# Mutating a minibinder against the antitoxin ParD

The target is the bacterial antitoxin ParD.

Target sequence: MANAEKISIALPSEMVHIIRIAVATGEYASSSEVVRDALRDWIYKNSLRQKKMSELRQLWKEAISDKTPASSMDDVLNRLENKYQVMADKADAKK

Starting binder sequence: SMFELLVQALRMLKAEVQKKTRGVRSGELNKAEGEAALQQLLSASNSVSSKVEATPVTDPDLQRAASKGFRELREALQELRRAIN

Predicted structure:
Amino acid sequence: MANAEKISIALPSEMVHIIRIAVATGEYASSSEVVRDALRDWIYKNSLRQKKMSELRQLWKEAISDKTPASSMDDVLNRLENKYQVMADKADAKK
Amino acid sequence: SMFELLVQALRMLKAEVQKKTRGVRSGELNKAEGEAALQQLLSASNSVSSKVEATPVTDPDLQRAASKGFRELREALQELRRAIN
Repeated sequence: MANAEKISIALPSEMVHIIRIAVATGEYASSSEVVRDALRDWIYKNSLRQKKMSELRQLWKEAISDKTPASSMDDVLNRLENKYQVMADKADAKK
Repeated sequence: SMFELLVQALRMLKAEVQKKTRGVRSGELNKAEGEAALQQLLSASNSVSSKVEATPVTDPDLQRAASKGFRELREALQELRRAIN
């Protein structure tokens, strides 16, 4: 590791045992590699979550700036509920 | 996908509506503040709903999630209106 930094963590003994078995069986070269592999997945999922949250904030910002009156929203929401329920039912029937 | 993001926006809207309902019921928001919040949330609901309808979807699980999202948002807005009344 050309630029490694150390952190200290405490893990439940059951988790440590699983990690040691993975190394002992040859599935991983070391305990560090097990943790690194799991953290790569977490880092990727976390970055996707952050991007998704940013897009939601932008959509929210645009939505609250909309000046269009929302009269009859009850009817609109009821219509859309039914529309997508029917679409889902038809799609399931074709599967 | 864009559709999945918009379904999440419906859930966020529902949660925000429910938060305002609790604020009105607790007295944290007076009637005028509750009415202002309701109008803002109705406008936001219209905007997100329009974007959902404009976005193609073929996945029946997402279609069902959207249907549930619209029902729950409608119900939450009805509750907020009742709490203000």

All structures and outcomes described here are computed predictions, unverified by measurement.

## Trial 1: K to R at position 51

The binder's K51, in helix 2, rests against the target's L59. The mutation is likely a wash for predicted binding, and the starting design remains the running best. Arginine meets the same leucine, plausibly because both side chains have a long aliphatic stem.

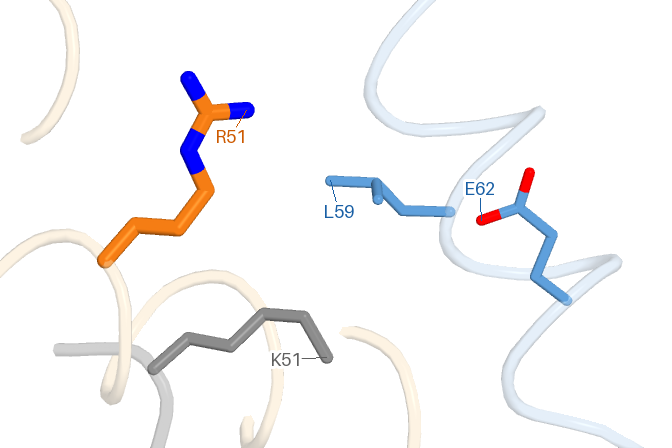
K to R at position 51 near target L59 and E62, with the old side chain gray, the new one orange and target residues blue. The close-ups each come from a single predicted structure, whose polar contacts are dashed; the text counts only contacts that most of the models share.

## Trial 2: S to G at position 43, S to Q at 67, F to W at 70

The binder's S43 hydrogen-bonds to the backbone of target T68. In helix 3, S67 hydrogen-bonds to target E81 and Q85, while F70 lies against target L77, L80, E81 and Y84. With these mutations, the binder's predicted hold loosens greatly, and they are discarded. No reliable complex emerges. Losing a hydroxyl or crowding helix 3 could each be responsible.

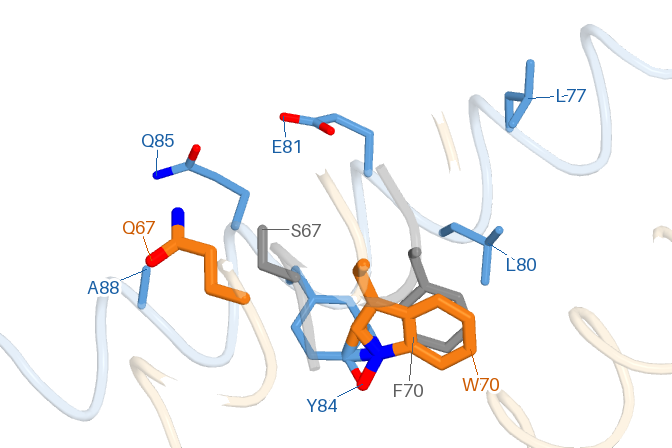
F to W at position 70 and S to Q at 67, with target L77, L80, E81, Y84 and Q85.

## Trial 3: F to K at position 3

The binder's F3, in helix 1, touches target Y84. The variant's computed affinity declines relative to the running best, so F3 stays. The binding geometry becomes uncertain, but a charged, flexible lysine is probably a poor substitute for an aromatic ring beside tyrosine.

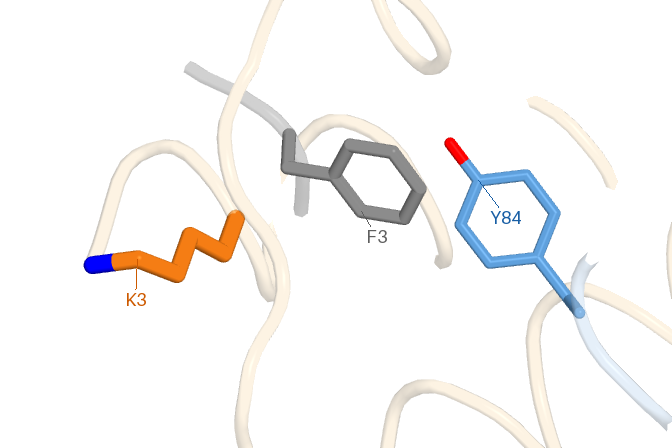
F to K at position 3, with target Y84.

## Trial 4: Q to W at position 40, S to V at 45, R to H at 71

The binder's Q40 grazes target I64, S45 touches target M73, and R71 forms a salt bridge with target E81. The combination is predicted to be neutral for binding and is not kept. Tryptophan reaches target W60, valine adds target L77, and histidine hydrogen-bonds to E81. The added nonpolar contact may offset the salt bridges to E81 lost by binder positions 71 and 74.

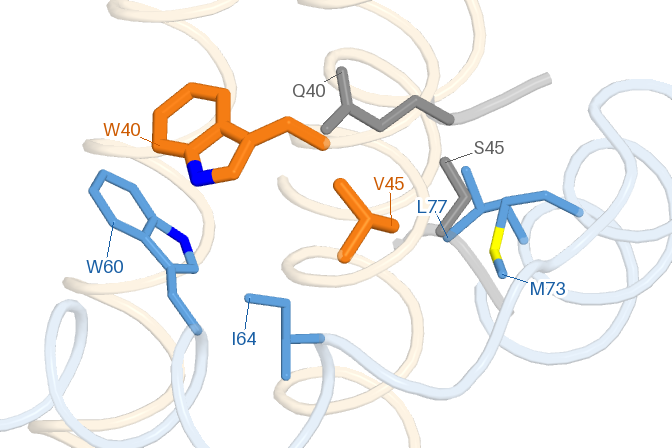
S to V at position 45 and Q to W at 40, with target W60, I64, M73 and L77.

## Trial 5: E to M at position 16, V to F at 57, L to I at 77

The binder's E16 lies against target W60, its loop residue V57 meets target Y84, and its L77 skims the target's own L77. When these mutations are introduced, the modelled complex is weaker, and they are dropped. The binder cannot be placed with confidence. A bulky ring at 57 might crowd Y84, though no mutation is tested alone.

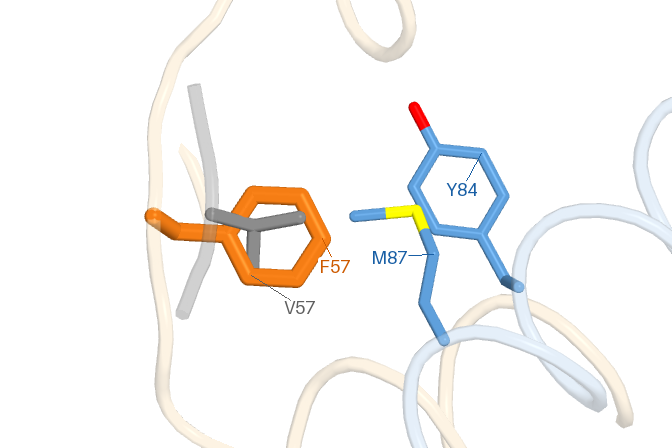
V to F at position 57, with target Y84 and M87.

## Trial 6: L to K at position 42

The binder's L42, in helix 2, contacts target M73. Set against the running best, the variant shows superior predicted binding and takes its place. Lysine keeps M73 and also reaches A70 in the target's loop. Its stem probably preserves the nonpolar contact while its charged tip stays solvated.

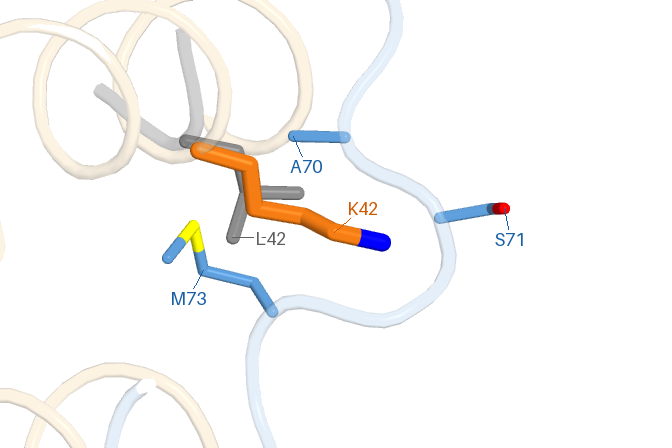
L to K at position 42, with target A70, S71 and M73.

## Trial 7: Q to N at position 8, L to R at 13, L to P at 73

The binder's Q8, L13 and L73 touch target L56, W60 and L77, respectively. These mutations are likely a major setback for predicted binding and are rejected. No dependable structure of the complex results. Proline may disrupt helix 3, and arginine brings charge to a nonpolar contact, but their effects cannot be separated.

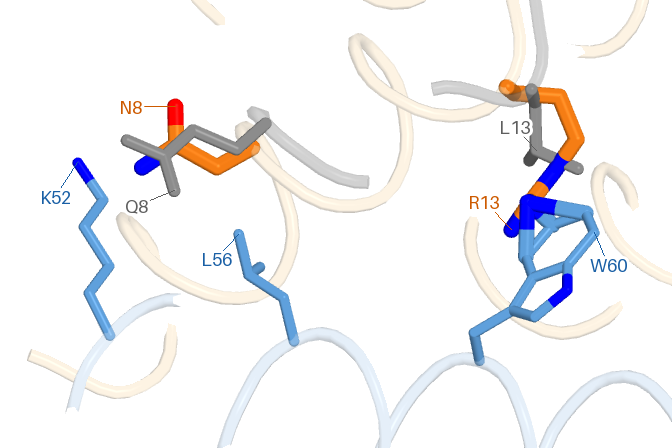
Q to N at position 8 and L to R at 13, with target K52, L56 and W60.

## Trial 8: K to F at position 42, K to H at 51, F to R at 70

The binder's K42 meets target A70 and M73, K51 meets target L59, and F70 covers target L77, L80, E81 and Y84. With this set, the modelled grip on the target loosens sharply, so the running best stands. The variant has no trustworthy binding position. Burying arginine among the target's leucines is one plausible cause, though the other mutations may contribute.

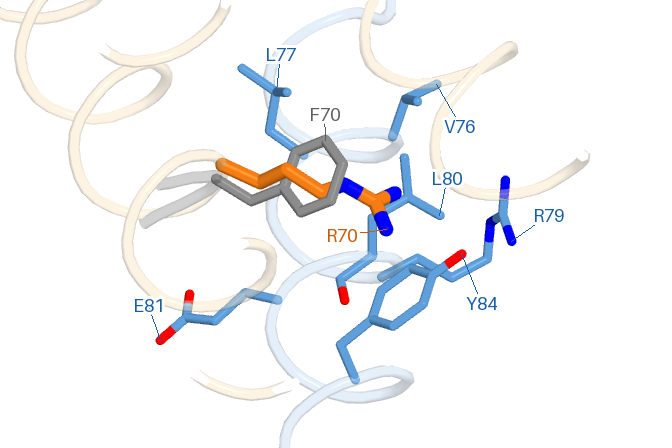
F to R at position 70, laid onto the earlier design's pose, with target L77, L80, E81 and Y84.

## Trial 9: A to L at position 9, Q to M at 63, Q to R at 78

The binder's A9 only brushes target L56. Its Q63 touches target M87 and hydrogen-bonds to the backbone of A88, and its Q78 hydrogen-bonds to target D74. In silico, affinity improves over the running best, and all three mutations are carried forward.

Leucine reaches target L56, L59 and W60. Methionine gives up the hydrogen bond but spans target M87, A88 and A91, and arginine forms a salt bridge with D74. Fuller coverage of nonpolar surface may explain the gain, although no single mutation can be credited.

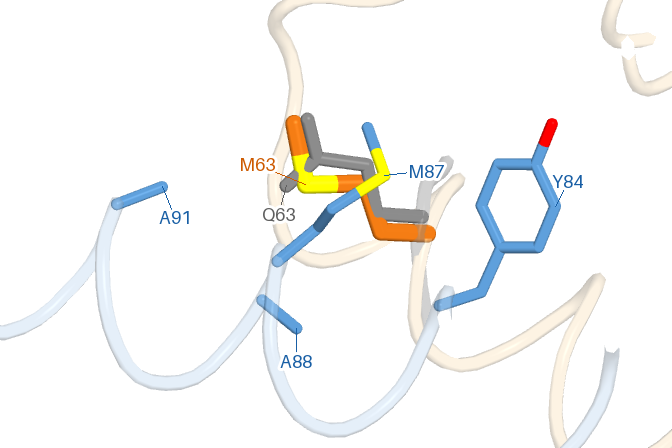
Q to M at position 63, with target Y84, M87, A88 and A91.

## Trial 10: S to G at position 67, F to M at 70, R to S at 74

The binder's S67 hydrogen-bonds to the backbone of target E81, F70 spans the target from L77 to Y84, and R74 forms a salt bridge with target D74. These mutations are predicted to be neutral for binding and are not adopted. Glycine makes only faint contact, methionine loses Y84 but keeps L77, L80 and E81, and serine touches just L77. The polar links seem dispensable, perhaps because position 70 still covers the leucines.

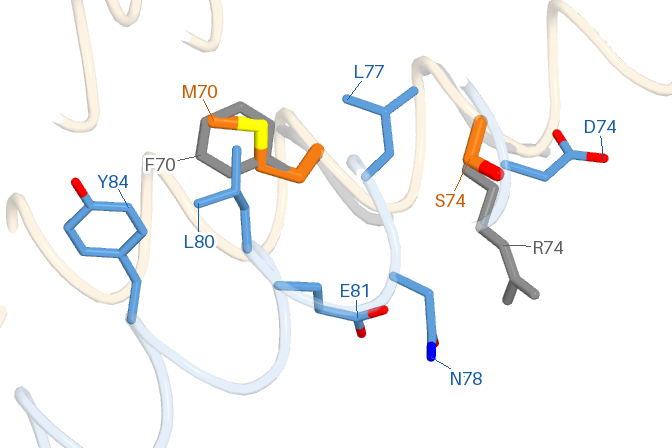
F to M at position 70 and R to S at 74, with target D74, L77, L80, E81 and Y84.

## Trial 11: L to M at position 9, L to M at 73

The binder's L9 sits against target L56, L59 and W60, and its L73 against target L77. When both become methionine, the predicted complex is weaker, so the leucines stay. The methionines keep the same partners, leaving the decline largely unexplained. Their greater flexibility may make them costlier to hold in place.

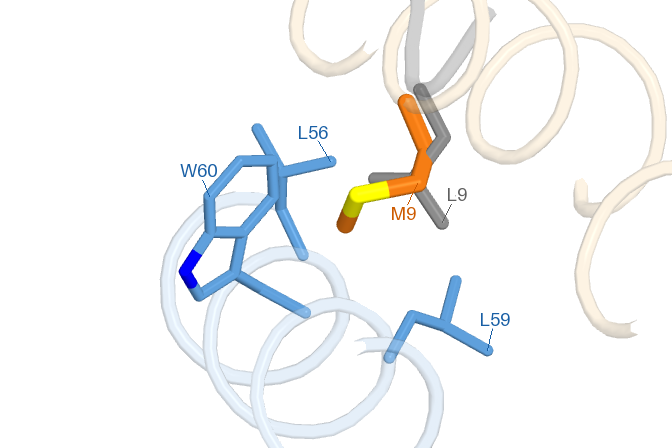
L to M at position 9, with target L56, L59 and W60.

## Trial 12: K to E at position 42, N to Y at 46, G to A at 69

The binder's K42 touches target A70, S71 and M73, N46 touches A70 and M73, and G69 has no persistent partner. Compared with the running best, the variant has inferior predicted binding and is set aside. Glutamate and tyrosine retain only M73, and alanine stays clear of the target. Withdrawal from the target's loop is a likely reason.

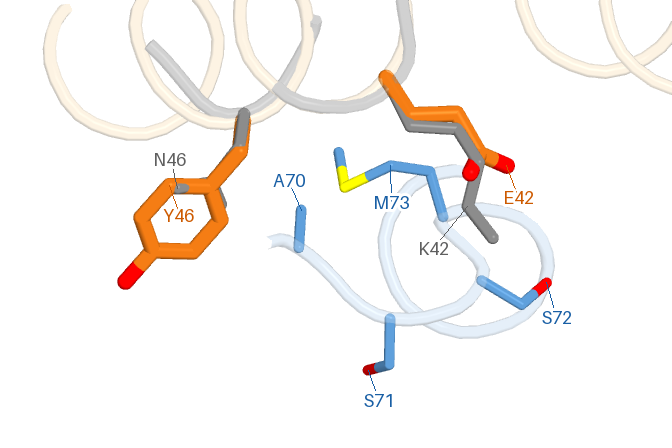
K to E at position 42 and N to Y at 46, with target A70, S71 and M73.

## Trial 13: A to S at position 66, F to Y at 70

The binder's A66 and F70 both meet target Y84, and F70 also covers L77, L80 and E81. The pair is likely a wash for modelled affinity and is not kept. Serine scarcely reaches Y84, while tyrosine preserves all of phenylalanine's contacts, suggesting that the site has room for a hydroxyl.

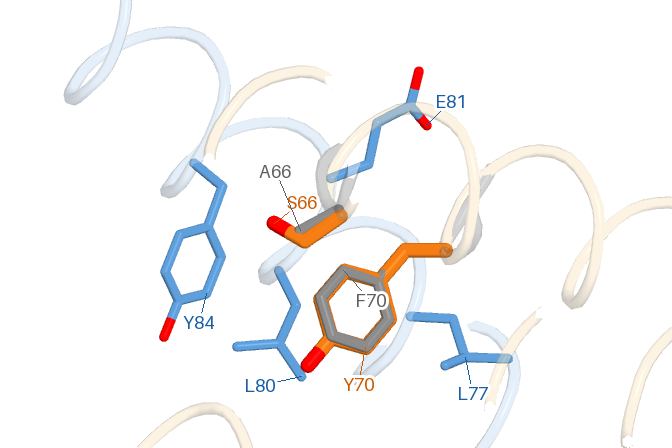
F to Y at position 70 and A to S at 66, with target L77, L80, E81 and Y84.

## Trial 14: R to K at position 78

The binder's R78 forms a salt bridge with target D74. With lysine there, the predicted hold on the target is essentially unchanged, and R78 stays. Lysine hardly reaches D74, so the bridge probably contributes little. This points toward positions 9 and 63 as the source of the gain in trial 9.

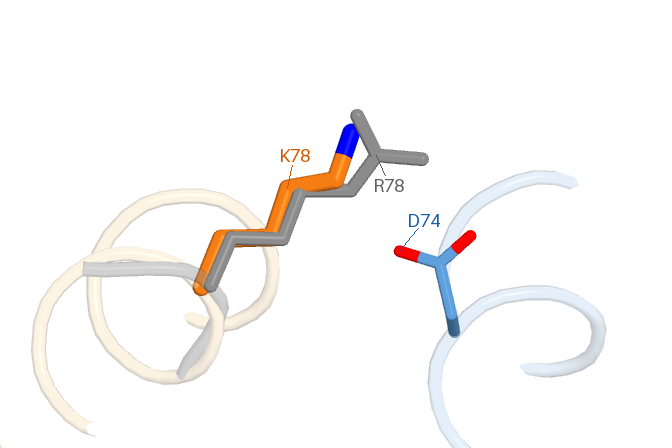
R to K at position 78, with target D74.

## Trial 15: K to R at position 51, M to I at 63

The binder's K51 touches target L59, and M63 lies along target M87, A88 and A91. Computed affinity is on par with the running best, which is retained. Arginine exchanges L59 for a salt bridge with target E62, and isoleucine exchanges A91 for target Y84. Position 63 appears to accept nonpolar side chains of different shapes.

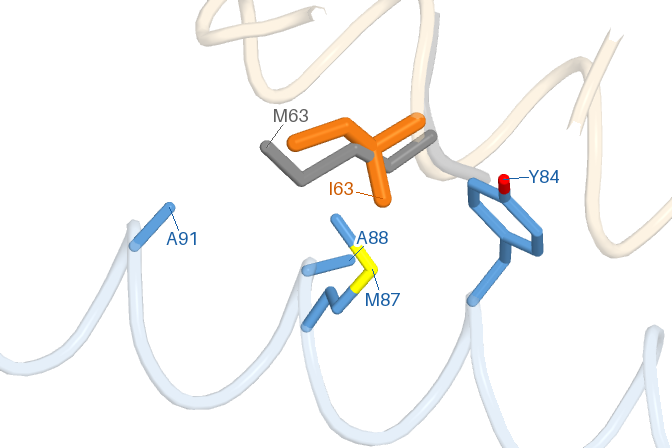
M to I at position 63, with target Y84, M87, A88 and A91.

## Trial 16: P to N at position 60, L to E at 77

The binder's P60 contacts target A88, A91 and D92, while its L77 lies at the fringe of target M73 and L77. The mutations are expected to be neutral for binding and are left out. Asparagine loses A88 but hydrogen-bonds to D92, possibly an even trade. Glutamate remains peripheral, which may explain why its charge is tolerated.

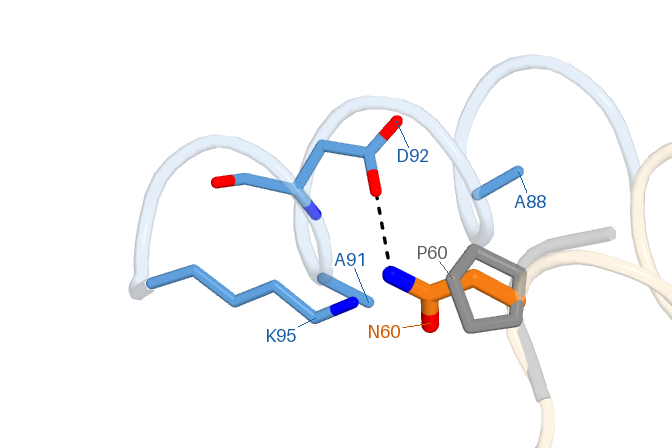
P to N at position 60, with target A88, A91, D92 and K95.

## Trial 17: S to Q at position 1, E to Y at 53, R to N at 78

The binder's S1 has no lasting target contact. Its E53 forms salt bridges with target R79 and K83, and its R78 with target D74. When the mutations are introduced, the modelled complex is about as tight, and the running best stands. Glutamine stays unengaged, tyrosine leans on K83, and asparagine hydrogen-bonds to D74. The lost bridges may matter little because water competes for their charges.

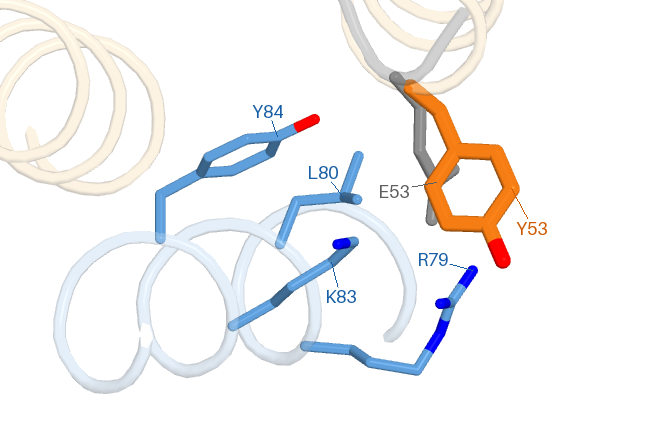
E to Y at position 53, with target R79, L80, K83 and Y84.

## Trial 18: S to N at position 47, D to N at 61

The binder's S47 touches target D66, and D61 makes no consistent contact. Set against the running best, this variant has superior predicted binding, and both mutations are kept. N47 hydrogen-bonds to D66 and reaches target A63, while binder K51 shifts from target L59 to a salt bridge with E62. The longer amide plausibly helps. N61 still has no partner, but removing a negative charge could contribute from a distance.

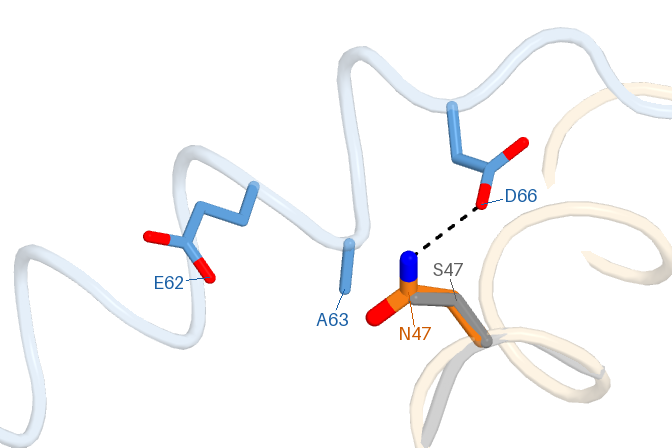
S to N at position 47, with target E62, A63 and D66.

## Trial 19: S to I at position 43

The binder's S43 touches target K67 and hydrogen-bonds to the backbone of T68. The mutation is likely a severe setback for predicted affinity, so serine stays. Isoleucine contacts target D66 and T68 but cannot make the hydrogen bond. Binder Q40 also loses its bond to the backbone of target I64, and binder K42 loses target A70 and S71. The branched side chain probably displaces the loop. Glycine, part of the much weaker prediction in trial 2, also lacks the hydroxyl.

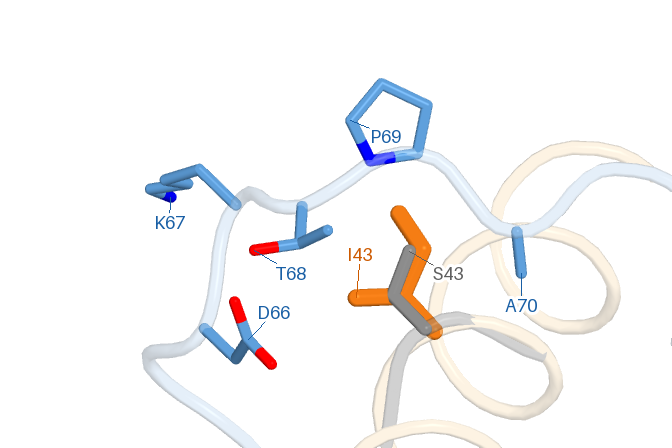
S to I at position 43, with target D66, K67, T68, P69 and A70.

## The overall best design

The best design comes from trial 18. It carries A to L at position 9, L to K at 42, S to N at 47, D to N at 61, Q to M at 63 and Q to R at 78. Its interface is modelled with confidence, and its predicted binding is far stronger than that of the starting design.

Final binder sequence: SMFELLVQLLRMLKAEVQKKTRGVRSGELNKAEGEAALQQLKSASNNVSSKVEATPVTDPNLMRAASKGFRELREALRELRRAIN

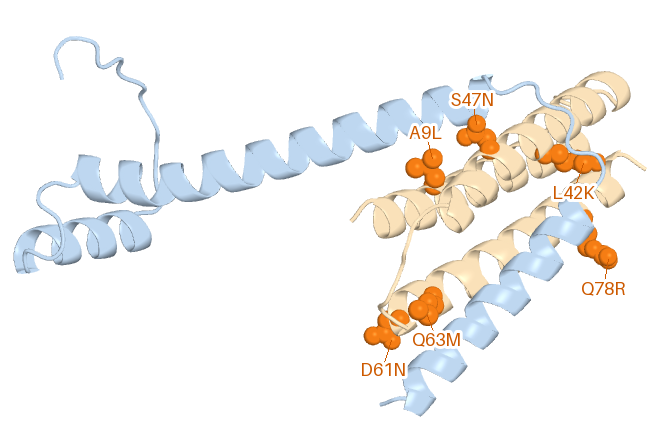
The whole final complex, with the target pale blue, the binder pale orange and side chains that differ from the start as orange spheres.

## What ParD wants from a binder

The predictions favor nonpolar side chains against the target's helices. Binder L9 and L13 cover the patch formed by target L56, L59 and W60, and binder F3 meets target Y84. Binder F70 and L73 face the patch around target L77, with tyrosine or methionine tolerated at 70. Methionine or isoleucine at binder position 63 suits target M87 and A88.

Along the target's loop from D66 to S71, the predictions favor polar binder residues: lysine at 42, asparagine at 47 and especially serine at 43. Salt bridges from binder positions 53, 71, 74 and 78 appear replaceable.

The clearest mutations to avoid are isoleucine at binder position 43 and lysine at 3. Tryptophan or arginine at 70, proline at 73, arginine at 13, glutamate or phenylalanine at 42 and methionine at 9 or 73 are also suspect, although each accompanies weaker predicted binding only in combination with other mutations.